User: A glycine in an exposed loop stands out at this site, its backbone hydrogen-bonded to both chains of an antibody Fv. The target is the PRC barrel domain of ribosome maturation factor RimM from Heliobacterium modesticaldum.

Target sequence: PDSYYHFQLEGLSVFTEAGERLGQIEEILETGSNDVYVVRQASPPGEVLIPALKSVVLKVDLAAGTMTVRLPDGL

Starting Fv: VH: QVQLVQSGAEVKKPGASVKVSCKGSGYRFLLYIAHWVRQAPGQRLEWIGEILVIIGSPYYNQKFKGRVTLTVDISASTAYMELSSLRSEDTAVYYCARLGVFRGGFFALGVWGQGTLVTVSS VL: DVVMTQSPLSLPVTPGEPASISCRSSQSLIDSKGRNLFNWYLQKPGQSPQLLIYGASNRASGVPDRFSGSGSGTDFTLKISRVEAEDVGVYYCMQTLQYPQTFGQGTKVEIK

Computed backbone of the complex, before any changes:
């Protein structure tokens, strides 16, 4: 599968499939089960954790500076 | 006003199971990691495991593997911890906590539930 | 498992005086980016733990500046410059570098 260096992913804007912007990737966290992206919003301030999995991360477009993710219903 | 509210105290007999709930509010529950920690009377805090809420993927302290199950109900914003084959030494206060992101890229358990006392006695 | 050893286990203090708690880990807690994956928590009587210090030396929001953390690698210290009555409780160190994540035994701080 495609792989990326951390510096390539930091700063990407993360969007849901529906087009909601979740924020920008600031950090990658190693957890016991999976790496996660720390995605921080500037307005309003906040952070969310997105698993680095193919079932969640649908697309990385380095030229556009974006990452598209799938979130379950109930968000 | 991020809050974690746990289910009430339980009294169980040895060999039974217990399921503790932890309802999160004031944040996007799905987008975080929940942790479980316990504290037996007079003992140190003990890490049980964590669960990546978005996919329901748990990771357990090997001490509890085979007896603990961590799950989530995203639509209810609730995490659950089930501990089976209870023994008297499982008597403890069980806490849920939310992993927070802090300045400088540090991570820590910043928000804790109020705790749930589980008493295992014959 | 990484063993976290606190000293002292009981610390009676006089209000207004300093207090110091040490925590030693059985292995270095420095990650690949040079960060100490080490936190301090306070559990006040009858309450859940609360975060005091993250990353060895950073105060959590709302934590008074009389609390300071220091140390790196395997040796860490929490200092309270002038103890107040509200500081009583049990202080725990925690490492998050290795799974399972582990806590120290706790240091009970109480007014003598």
């Amino acid at each position: 599968p495609d792989s990326y260096y951390h510096f390539q992913l930091e700063g990407l804007s993360v969007f849901t499939e529906a087009g909601e912007r979740l924020g920008q990737i600031e950090e990658i966290l190693e957890t016991g089960s999976n790496d996660v992206y720390v995605v921080r919003q500037a307005s309003p301030p906040g952070e969310v954790l997105i698993p680095a999995l193919k079932s969640v991360v649908l697309k990385v477009d380095l030229a556009a500076g974006t990452m598209t993710v799938r979130l379950p219903d109930g968000l | 006003q991020v809050q974690l509210v746990q289910s009430g105290a339980e009294v169980k007999k040895p060999g039974a199971s217990v399921k503790v709930s932890c309802k999160g509010s004031g944040y996007r529950f799905l987008l975080y990691i929940a942790h479980w920690v316990r504290q037996a009377p007079g003992q140190r805090l003990e890490w049980i495991g964590e669960i990546l809420v978005i996919i329901g993927s748990p990771y357990y302290n090997q001490k509890f593997k085979g007896r603990v199950t961590l799950t989530v109900d995203i639509s209810a914003s609730t995490a659950y911890m089930e501990l089976s084959s209870l023994r008297s030494e499982d008597t403890a206060v069980y806490y849920c906590a939310r992993l927070g992101v802090f300045r400088g890229g540090f991570f820590a358990l910043g928000v804790w539930g109020q705790g749930t006392l589980v008493t295992v006695s014959s | 498992d990484v063993v976290m050893t606190q000293s002292p286990l009981s610390l009676p203090v006089t209000p207004g005086e300093p207090a110091s708690i040490s925590c030693r880990s059985s292995q270095s807690l420095i990650d690949s980016k040079g960060r100490n994956l080490f936190n301090w928590y306070l559990q006040k009587p009858g309450q859940s733990p609360q975060l005091l210090i993250y990353g060895a030396s950073n105060r959590a929001s709302g934590v008074p500046d009389r609390f300071s953390g220091s140390g790196s690698g395997t040796d860490f210290t929490l200092k309270i410059s002038r103890v107040e009555a509200e500081d009583v409780g049990v202080y725990y160190c925690m490492q998050t570098l290795q799974y399972p994540q582990t806590f120290g035994q706790g240091t009970k701080v109480e007014i003598k």

How does the antibody sit on it?

Expert: Every complex here is a model, and every binding outcome is a prediction drawn from those models. HC and LC mark the antibody's heavy and light chains, each numbered sequentially rather than by an antibody scheme.

That glycine is target Gly32, held by HC Glu50 and LC Tyr99. The HC loops cover a hydrophobic surface that includes target Val36, Leu49, Pro51 and Pro72. HC Arg28 forms a salt bridge with target Glu20, while LC Lys33 and LC Arg35 pair with target Glu27.

User: What happens with HC arginine 28 to valine plus HC leucine 30 to phenylalanine?

Expert: The arginine pairs with target Glu20, and the leucine rests against target Leu71 and Leu75. This mutant ranks lower than the start, which remains the running best. No reliable pose emerges. Losing the charge or crowding in a ring could be responsible, but the pair does not separate them.

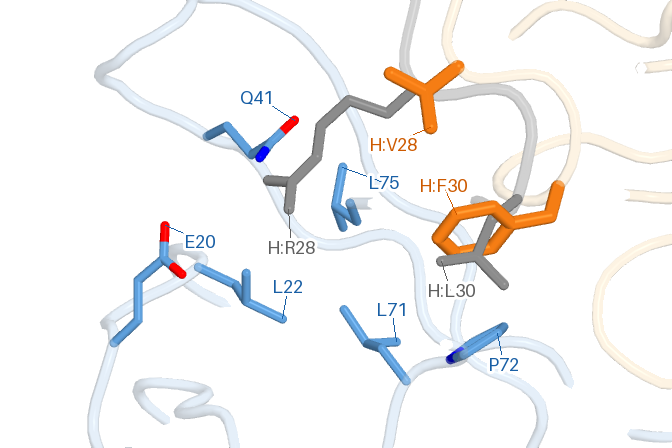
HC arginine 28 to valine and leucine 30 to phenylalanine near target Glu20, Leu71 and Leu75, with old side chains gray, new ones orange and target residues blue. Only one of the repeated predictions is pictured each time, with dashes for its possible hydrogen bonds; the discussion ignores those that don't recur across predictions.

User: And HC leucine 30 to methionine alone?

Expert: The leucine lies against target Leu71 and Leu75. Predicted affinity is about level, so leucine stays. Methionine keeps both contacts and reaches target Pro72, suggesting that this patch accepts a flexible hydrophobic chain without rewarding the extra reach.

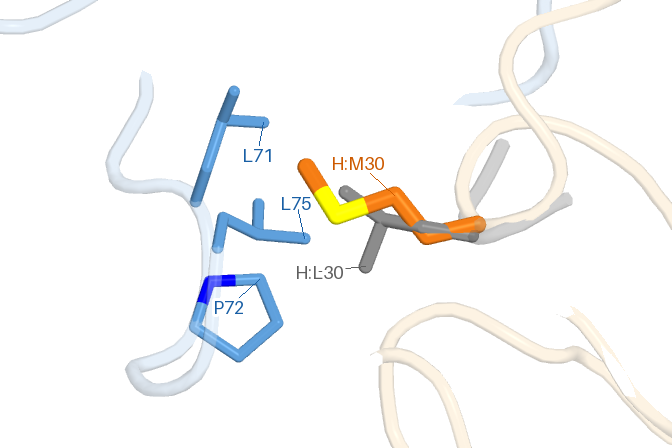
HC leucine 30 to methionine beside target Leu71, Pro72 and Leu75.

User: What about HC isoleucine 55 to leucine with HC tyrosine 59 to phenylalanine?

Expert: The isoleucine touches target Leu53, and the tyrosine lies over target Gly32. The mutant ranks alongside the start and is not kept. Leucine meets target Pro51 as well as Leu53, and phenylalanine still covers the glycine. The tyrosine hydroxyl seems dispensable, at least in this pairing.

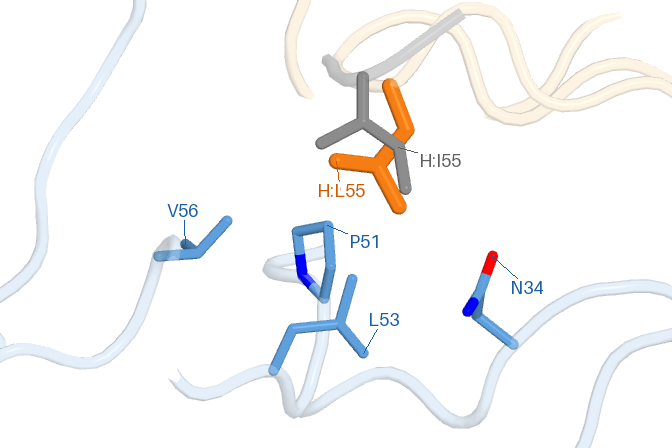
HC isoleucine 55 to leucine near target Pro51 and Leu53.

User: How does HC tyrosine 59 to asparagine fare?

Expert: This replaces the ring over target Gly32 with a short amide. It underperforms the start in silico and is dropped. The pose is too uncertain to read, but glycine leaves its backbone open to a flat ring, a contact asparagine probably cannot reproduce.

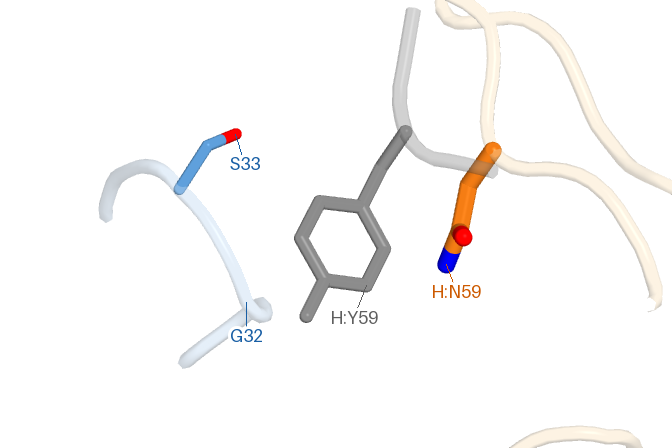
HC tyrosine 59 to asparagine beside target Gly32 and Ser33.

User: What does HC leucine 52 to isoleucine do?

Expert: The leucine sits among target Asn34, Val36 and Pro51. Predicted affinity rises sharply, and this mutant becomes the running best. Isoleucine keeps target Asn34 and Pro51, though not Val36 in this model. Nearby, HC Ser57 gains a hydrogen bond to target Asn34 and HC Ile55 reaches target Pro51, while HC Arg28 bonds to the backbone of target Leu75. Moving the branch closer to the backbone may help the whole loop settle against the target.

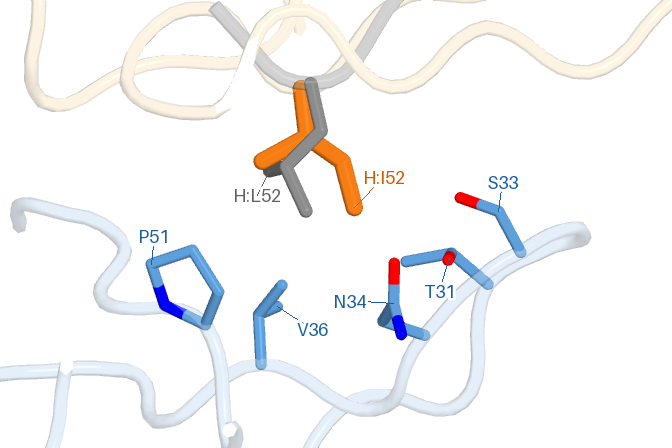
HC leucine 52 to isoleucine among target Asn34, Val36 and Pro51.

User: On that background, what about HC isoleucine 33 to phenylalanine?

Expert: The isoleucine nestles against target Val36 and Leu49. The mutant ranks far below the running best, so isoleucine stays. With no dependable pose, the reason is a guess: the ring may be too bulky for the space over these strand residues.

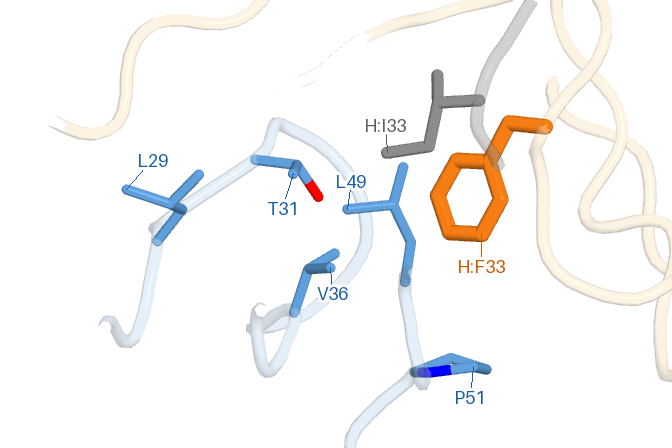
HC isoleucine 33 to phenylalanine near target Val36 and Leu49.

User: And HC isoleucine 54 to methionine together with HC arginine 103 to valine?

Expert: The isoleucine contacts target Pro51, Leu71 and Pro72, while the arginine has no stable partner on the target. The pair outperforms the running best by a wide margin in silico, and both edits carry forward.

Methionine keeps those contacts and extends to target Val56, whereas valine only grazes target Glu26 and Arg40. HC Ile55 gains target Asn34, although HC Leu30 loses target Leu71 and Pro72, and HC Ile52 loses target Pro51. Methionine may fill the hydrophobic hollow better, and removing a positive charge near target Arg40 may help too. Neither edit can take the credit alone.

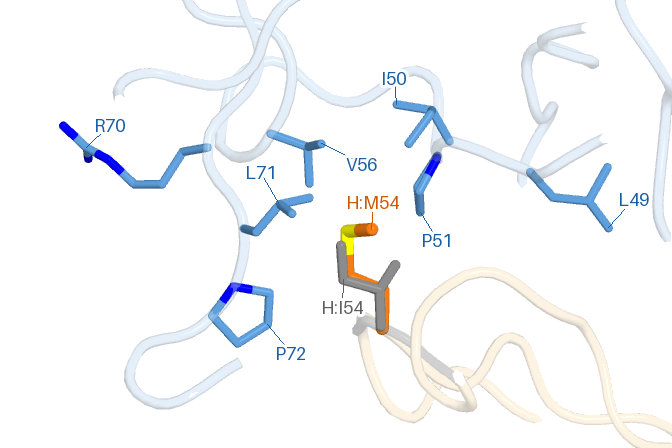
HC isoleucine 54 to methionine among target Pro51, Val56, Leu71 and Pro72.

User: What comes of HC leucine 31 to isoleucine with HC glycine 100 to glutamate?

Expert: The leucine leans on target Val48 and shares a backbone hydrogen bond with target Leu49. The glycine just brushes target Glu47. Predicted affinity falls steeply, and neither edit is kept.

Isoleucine preserves the leucine's contacts, but glutamate finds no lasting partner. Despite some added packing elsewhere, HC Arg28 loses its salt bridge, and HC Tyr32 lets go of target Glu47 and Val48. Repulsion between the new glutamate and target Glu47 is a plausible cause, though the isoleucine may contribute.

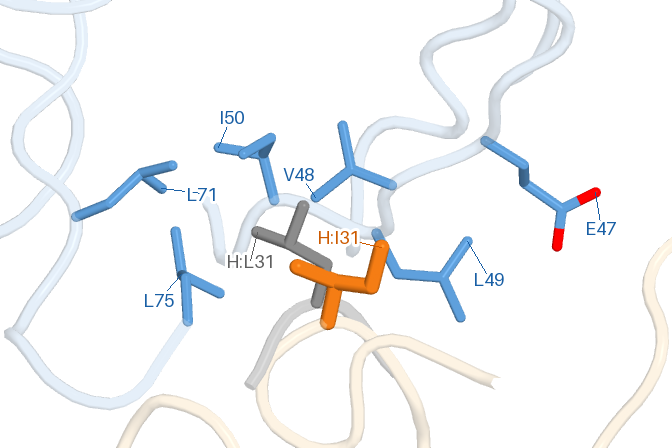
HC leucine 31 to isoleucine beside target Val48 and Leu49.

User: How about HC glutamate 50 to leucine?

Expert: The glutamate hydrogen-bonds to the backbone of target Gly32. This mutant ranks lower, leaving the running best unchanged. Leucine touches target Thr31 but cannot make that bond, and LC Tyr99 loses its own bond to the glycine. New packing by HC Tyr59 and HC Phe102 apparently does not repay the loss of this polar grip.

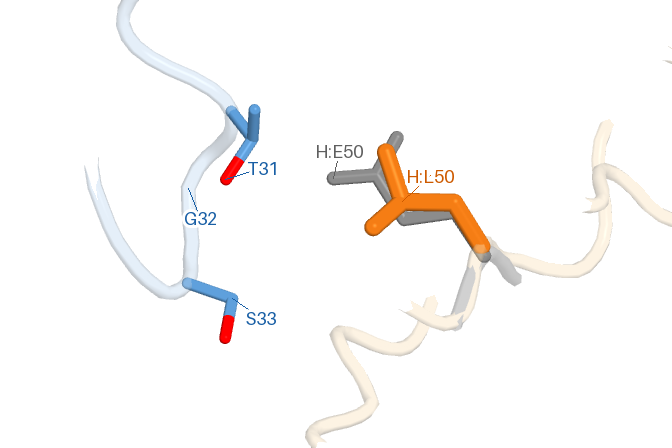
HC glutamate 50 to leucine beside target Thr31, Gly32 and Ser33.

User: What about HC valine 101 to tyrosine?

Expert: The valine rests on target Val38, and its backbone bonds to target Arg40 and Glu47. The result is roughly a tie in silico, so valine stays. Tyrosine lies against target Gly46 instead, while HC Phe102 picks up target Arg40, Pro45 and Gly46. The loop seems to exchange one set of contacts for another of similar worth.

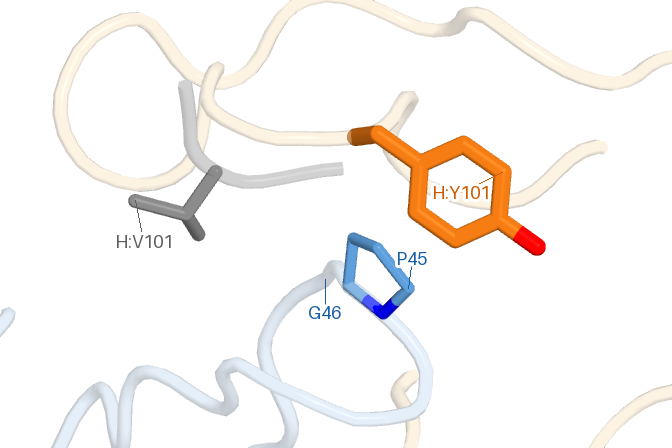
HC valine 101 to tyrosine near target Pro45 and Gly46, with the old binder overlaid on the new pose.

User: What is the effect of HC arginine 28 to tyrosine?

Expert: The arginine makes the salt bridge to target Glu20. The mutant underperforms the running best heavily in silico and is set aside. Tyrosine hardly reaches that glutamate, and although HC Phe102 gains some packing, a neutral ring appears a poor substitute for the charge pair.

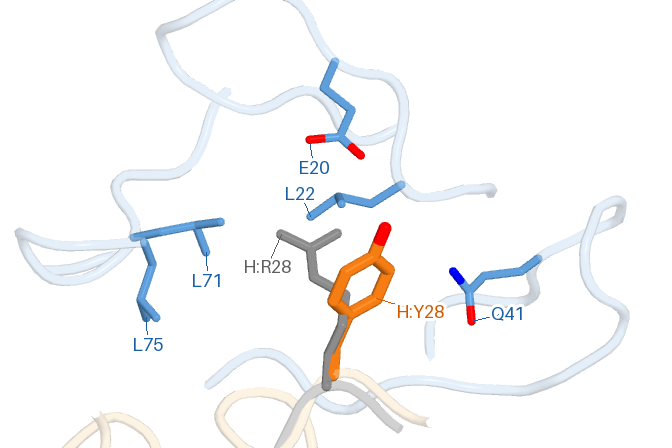
HC arginine 28 to tyrosine near target Glu20 and Leu22.

User: And HC arginine 28 to tryptophan?

Expert: The starting contact is the same bridge to target Glu20. Predicted affinity again falls a long way, so arginine stays. Tryptophan merely skims target Leu22, while HC Tyr32 slips off target Val48 and HC Ile55 off target Asn34. Every mutant lacking this arginine ranks lower, which suggests that the position needs charge more than bulk.

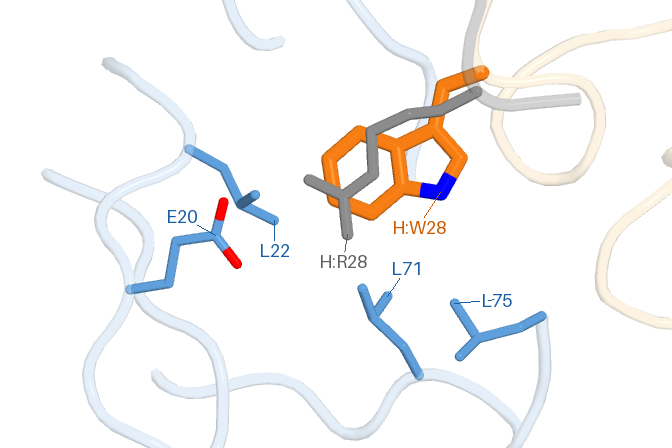
HC arginine 28 to tryptophan near target Glu20 and Leu22.

User: How does HC isoleucine 33 to valine compare?

Expert: The isoleucine spans target Val36 and Leu49. The mutant ranks far lower than the running best and is discarded. Valine, one carbon smaller, keeps only target Leu49. Since the larger phenylalanine also fares poorly, this spot probably demands a close match in size and shape.

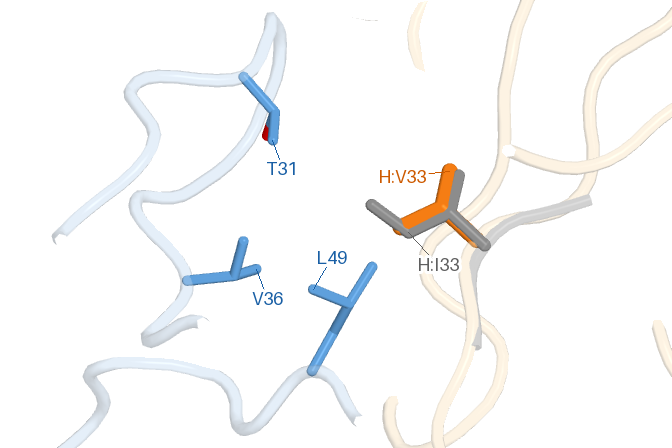
HC isoleucine 33 to valine beside target Thr31, Val36 and Leu49.

User: What about HC leucine 31 to valine plus HC glycine 104 to isoleucine?

Expert: The leucine touches target Val48 and bonds backbone to backbone with target Leu49. The glycine lies just within reach of target Glu26 and Glu27. Predicted affinity falls, and the running best stands. Valine retains the leucine's contacts, while the new isoleucine meets target Glu47 and Leu49. These contacts do not explain the decline, which might reflect either the shorter valine or a loop that needs glycine's flexibility.

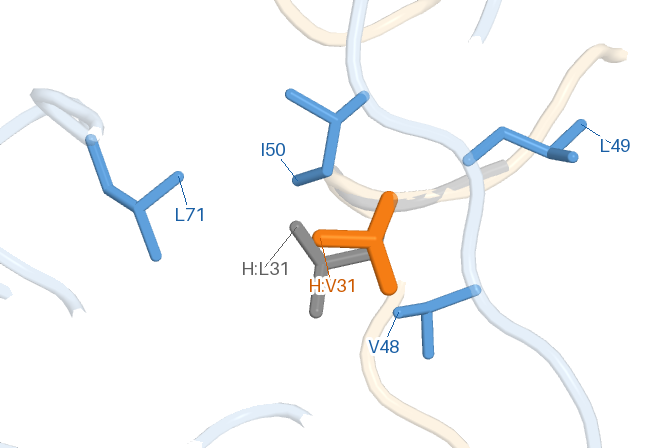
HC leucine 31 to valine near target Val48, Leu49 and Leu71.

User: What happens with HC glycine 100 to arginine?

Expert: The glycine makes only glancing contact with target Glu47. This mutant ranks higher and becomes the running best. Arginine lies along that glutamate and forms a salt bridge with it, and HC Val103 now settles against target Arg40. Complementary charge is the likely reason, consistent with the poor showing of the pair that places glutamate here.

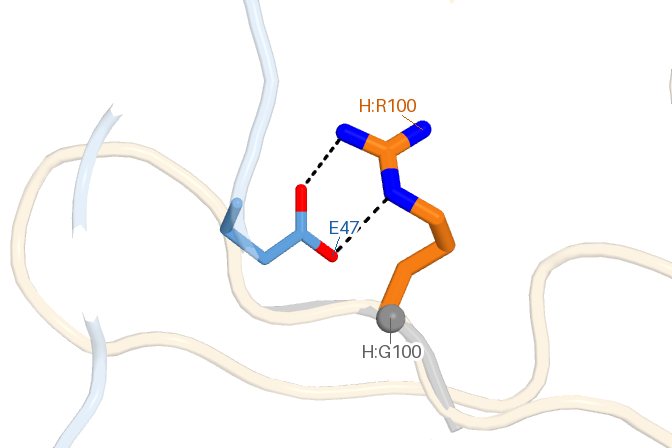
HC glycine 100 to arginine beside target Glu47.

User: And HC leucine 30 to isoleucine?

Expert: In the model of the current running best, the leucine touches target Leu71, Pro72 and Leu75. Predicted affinity holds about steady, and the edit is not adopted. Isoleucine gives up target Leu71 but keeps the others. As with methionine, the patch seems tolerant of similarly sized hydrophobic chains.

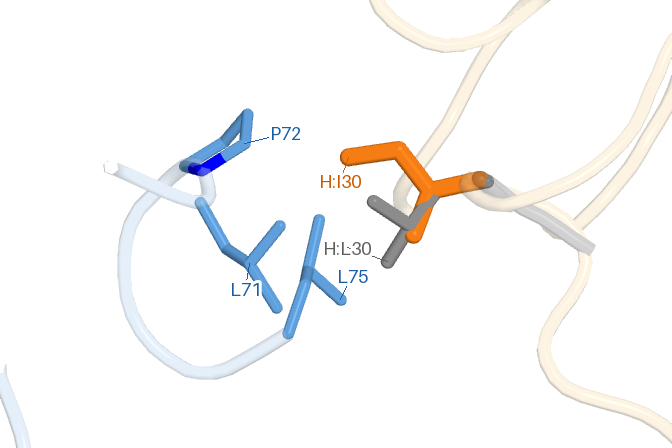
HC leucine 30 to isoleucine beside target Leu71, Pro72 and Leu75.

User: Which design is best overall?

Expert: It combines HC leucine 52 to isoleucine, HC isoleucine 54 to methionine, HC glycine 100 to arginine and HC arginine 103 to valine. It ranks far above the start, and its interface is modelled with confidence.

Its sequence: VH: QVQLVQSGAEVKKPGASVKVSCKGSGYRFLLYIAHWVRQAPGQRLEWIGEIIVMIGSPYYNQKFKGRVTLTVDISASTAYMELSSLRSEDTAVYYCARLRVFVGGFFALGVWGQGTLVTVSS VL: DVVMTQSPLSLPVTPGEPASISCRSSQSLIDSKGRNLFNWYLQKPGQSPQLLIYGASNRASGVPDRFSGSGSGTDFTLKISRVEAEDVGVYYCMQTLQYPQTFGQGTKVEIK

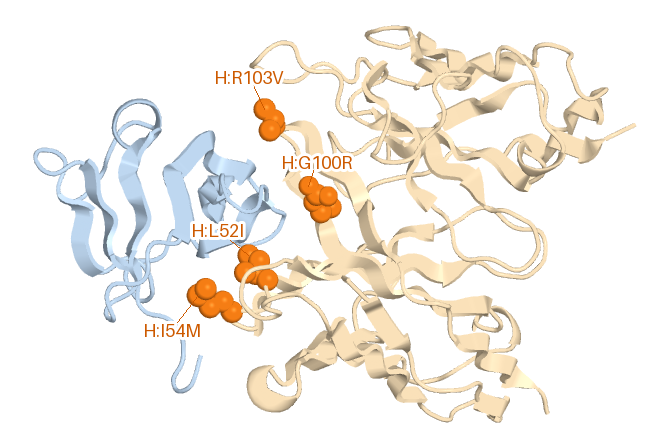
The whole final complex, with the target pale blue, the binder pale orange and side chains that differ from the start as orange spheres.

User: What does this target want from a binder?

Expert: The predictions favor closely fitted hydrophobic side chains flanked by positive charges that meet the target's glutamates. They prefer isoleucine at HC 33, over target Val36 and Leu49, and at HC 52, beside target Asn34. HC Met54, reaching target Val56, is favored together with HC Val103. HC Arg28 and HC Arg100 pair with target Glu20 and Glu47. The LC salt bridges to target Glu27 persist, though no mutant tests them.

Around target Gly32, the models favor hydrogen bonds from HC Glu50 and LC Tyr99 and an aromatic ring at HC 59. HC Leu31 and HC Tyr32 hold the backbone of the target strand from Glu47 to Leu49. There is more latitude at HC 30, 55 and 101.

The predictions argue against neutral residues at HC 28, larger or smaller ones at HC 33, leucine at HC 50 and asparagine at HC 59. Glutamate at HC 100, beta-branching at HC 31 and bulk at HC 104 also look unfavorable, though that evidence comes only from paired edits.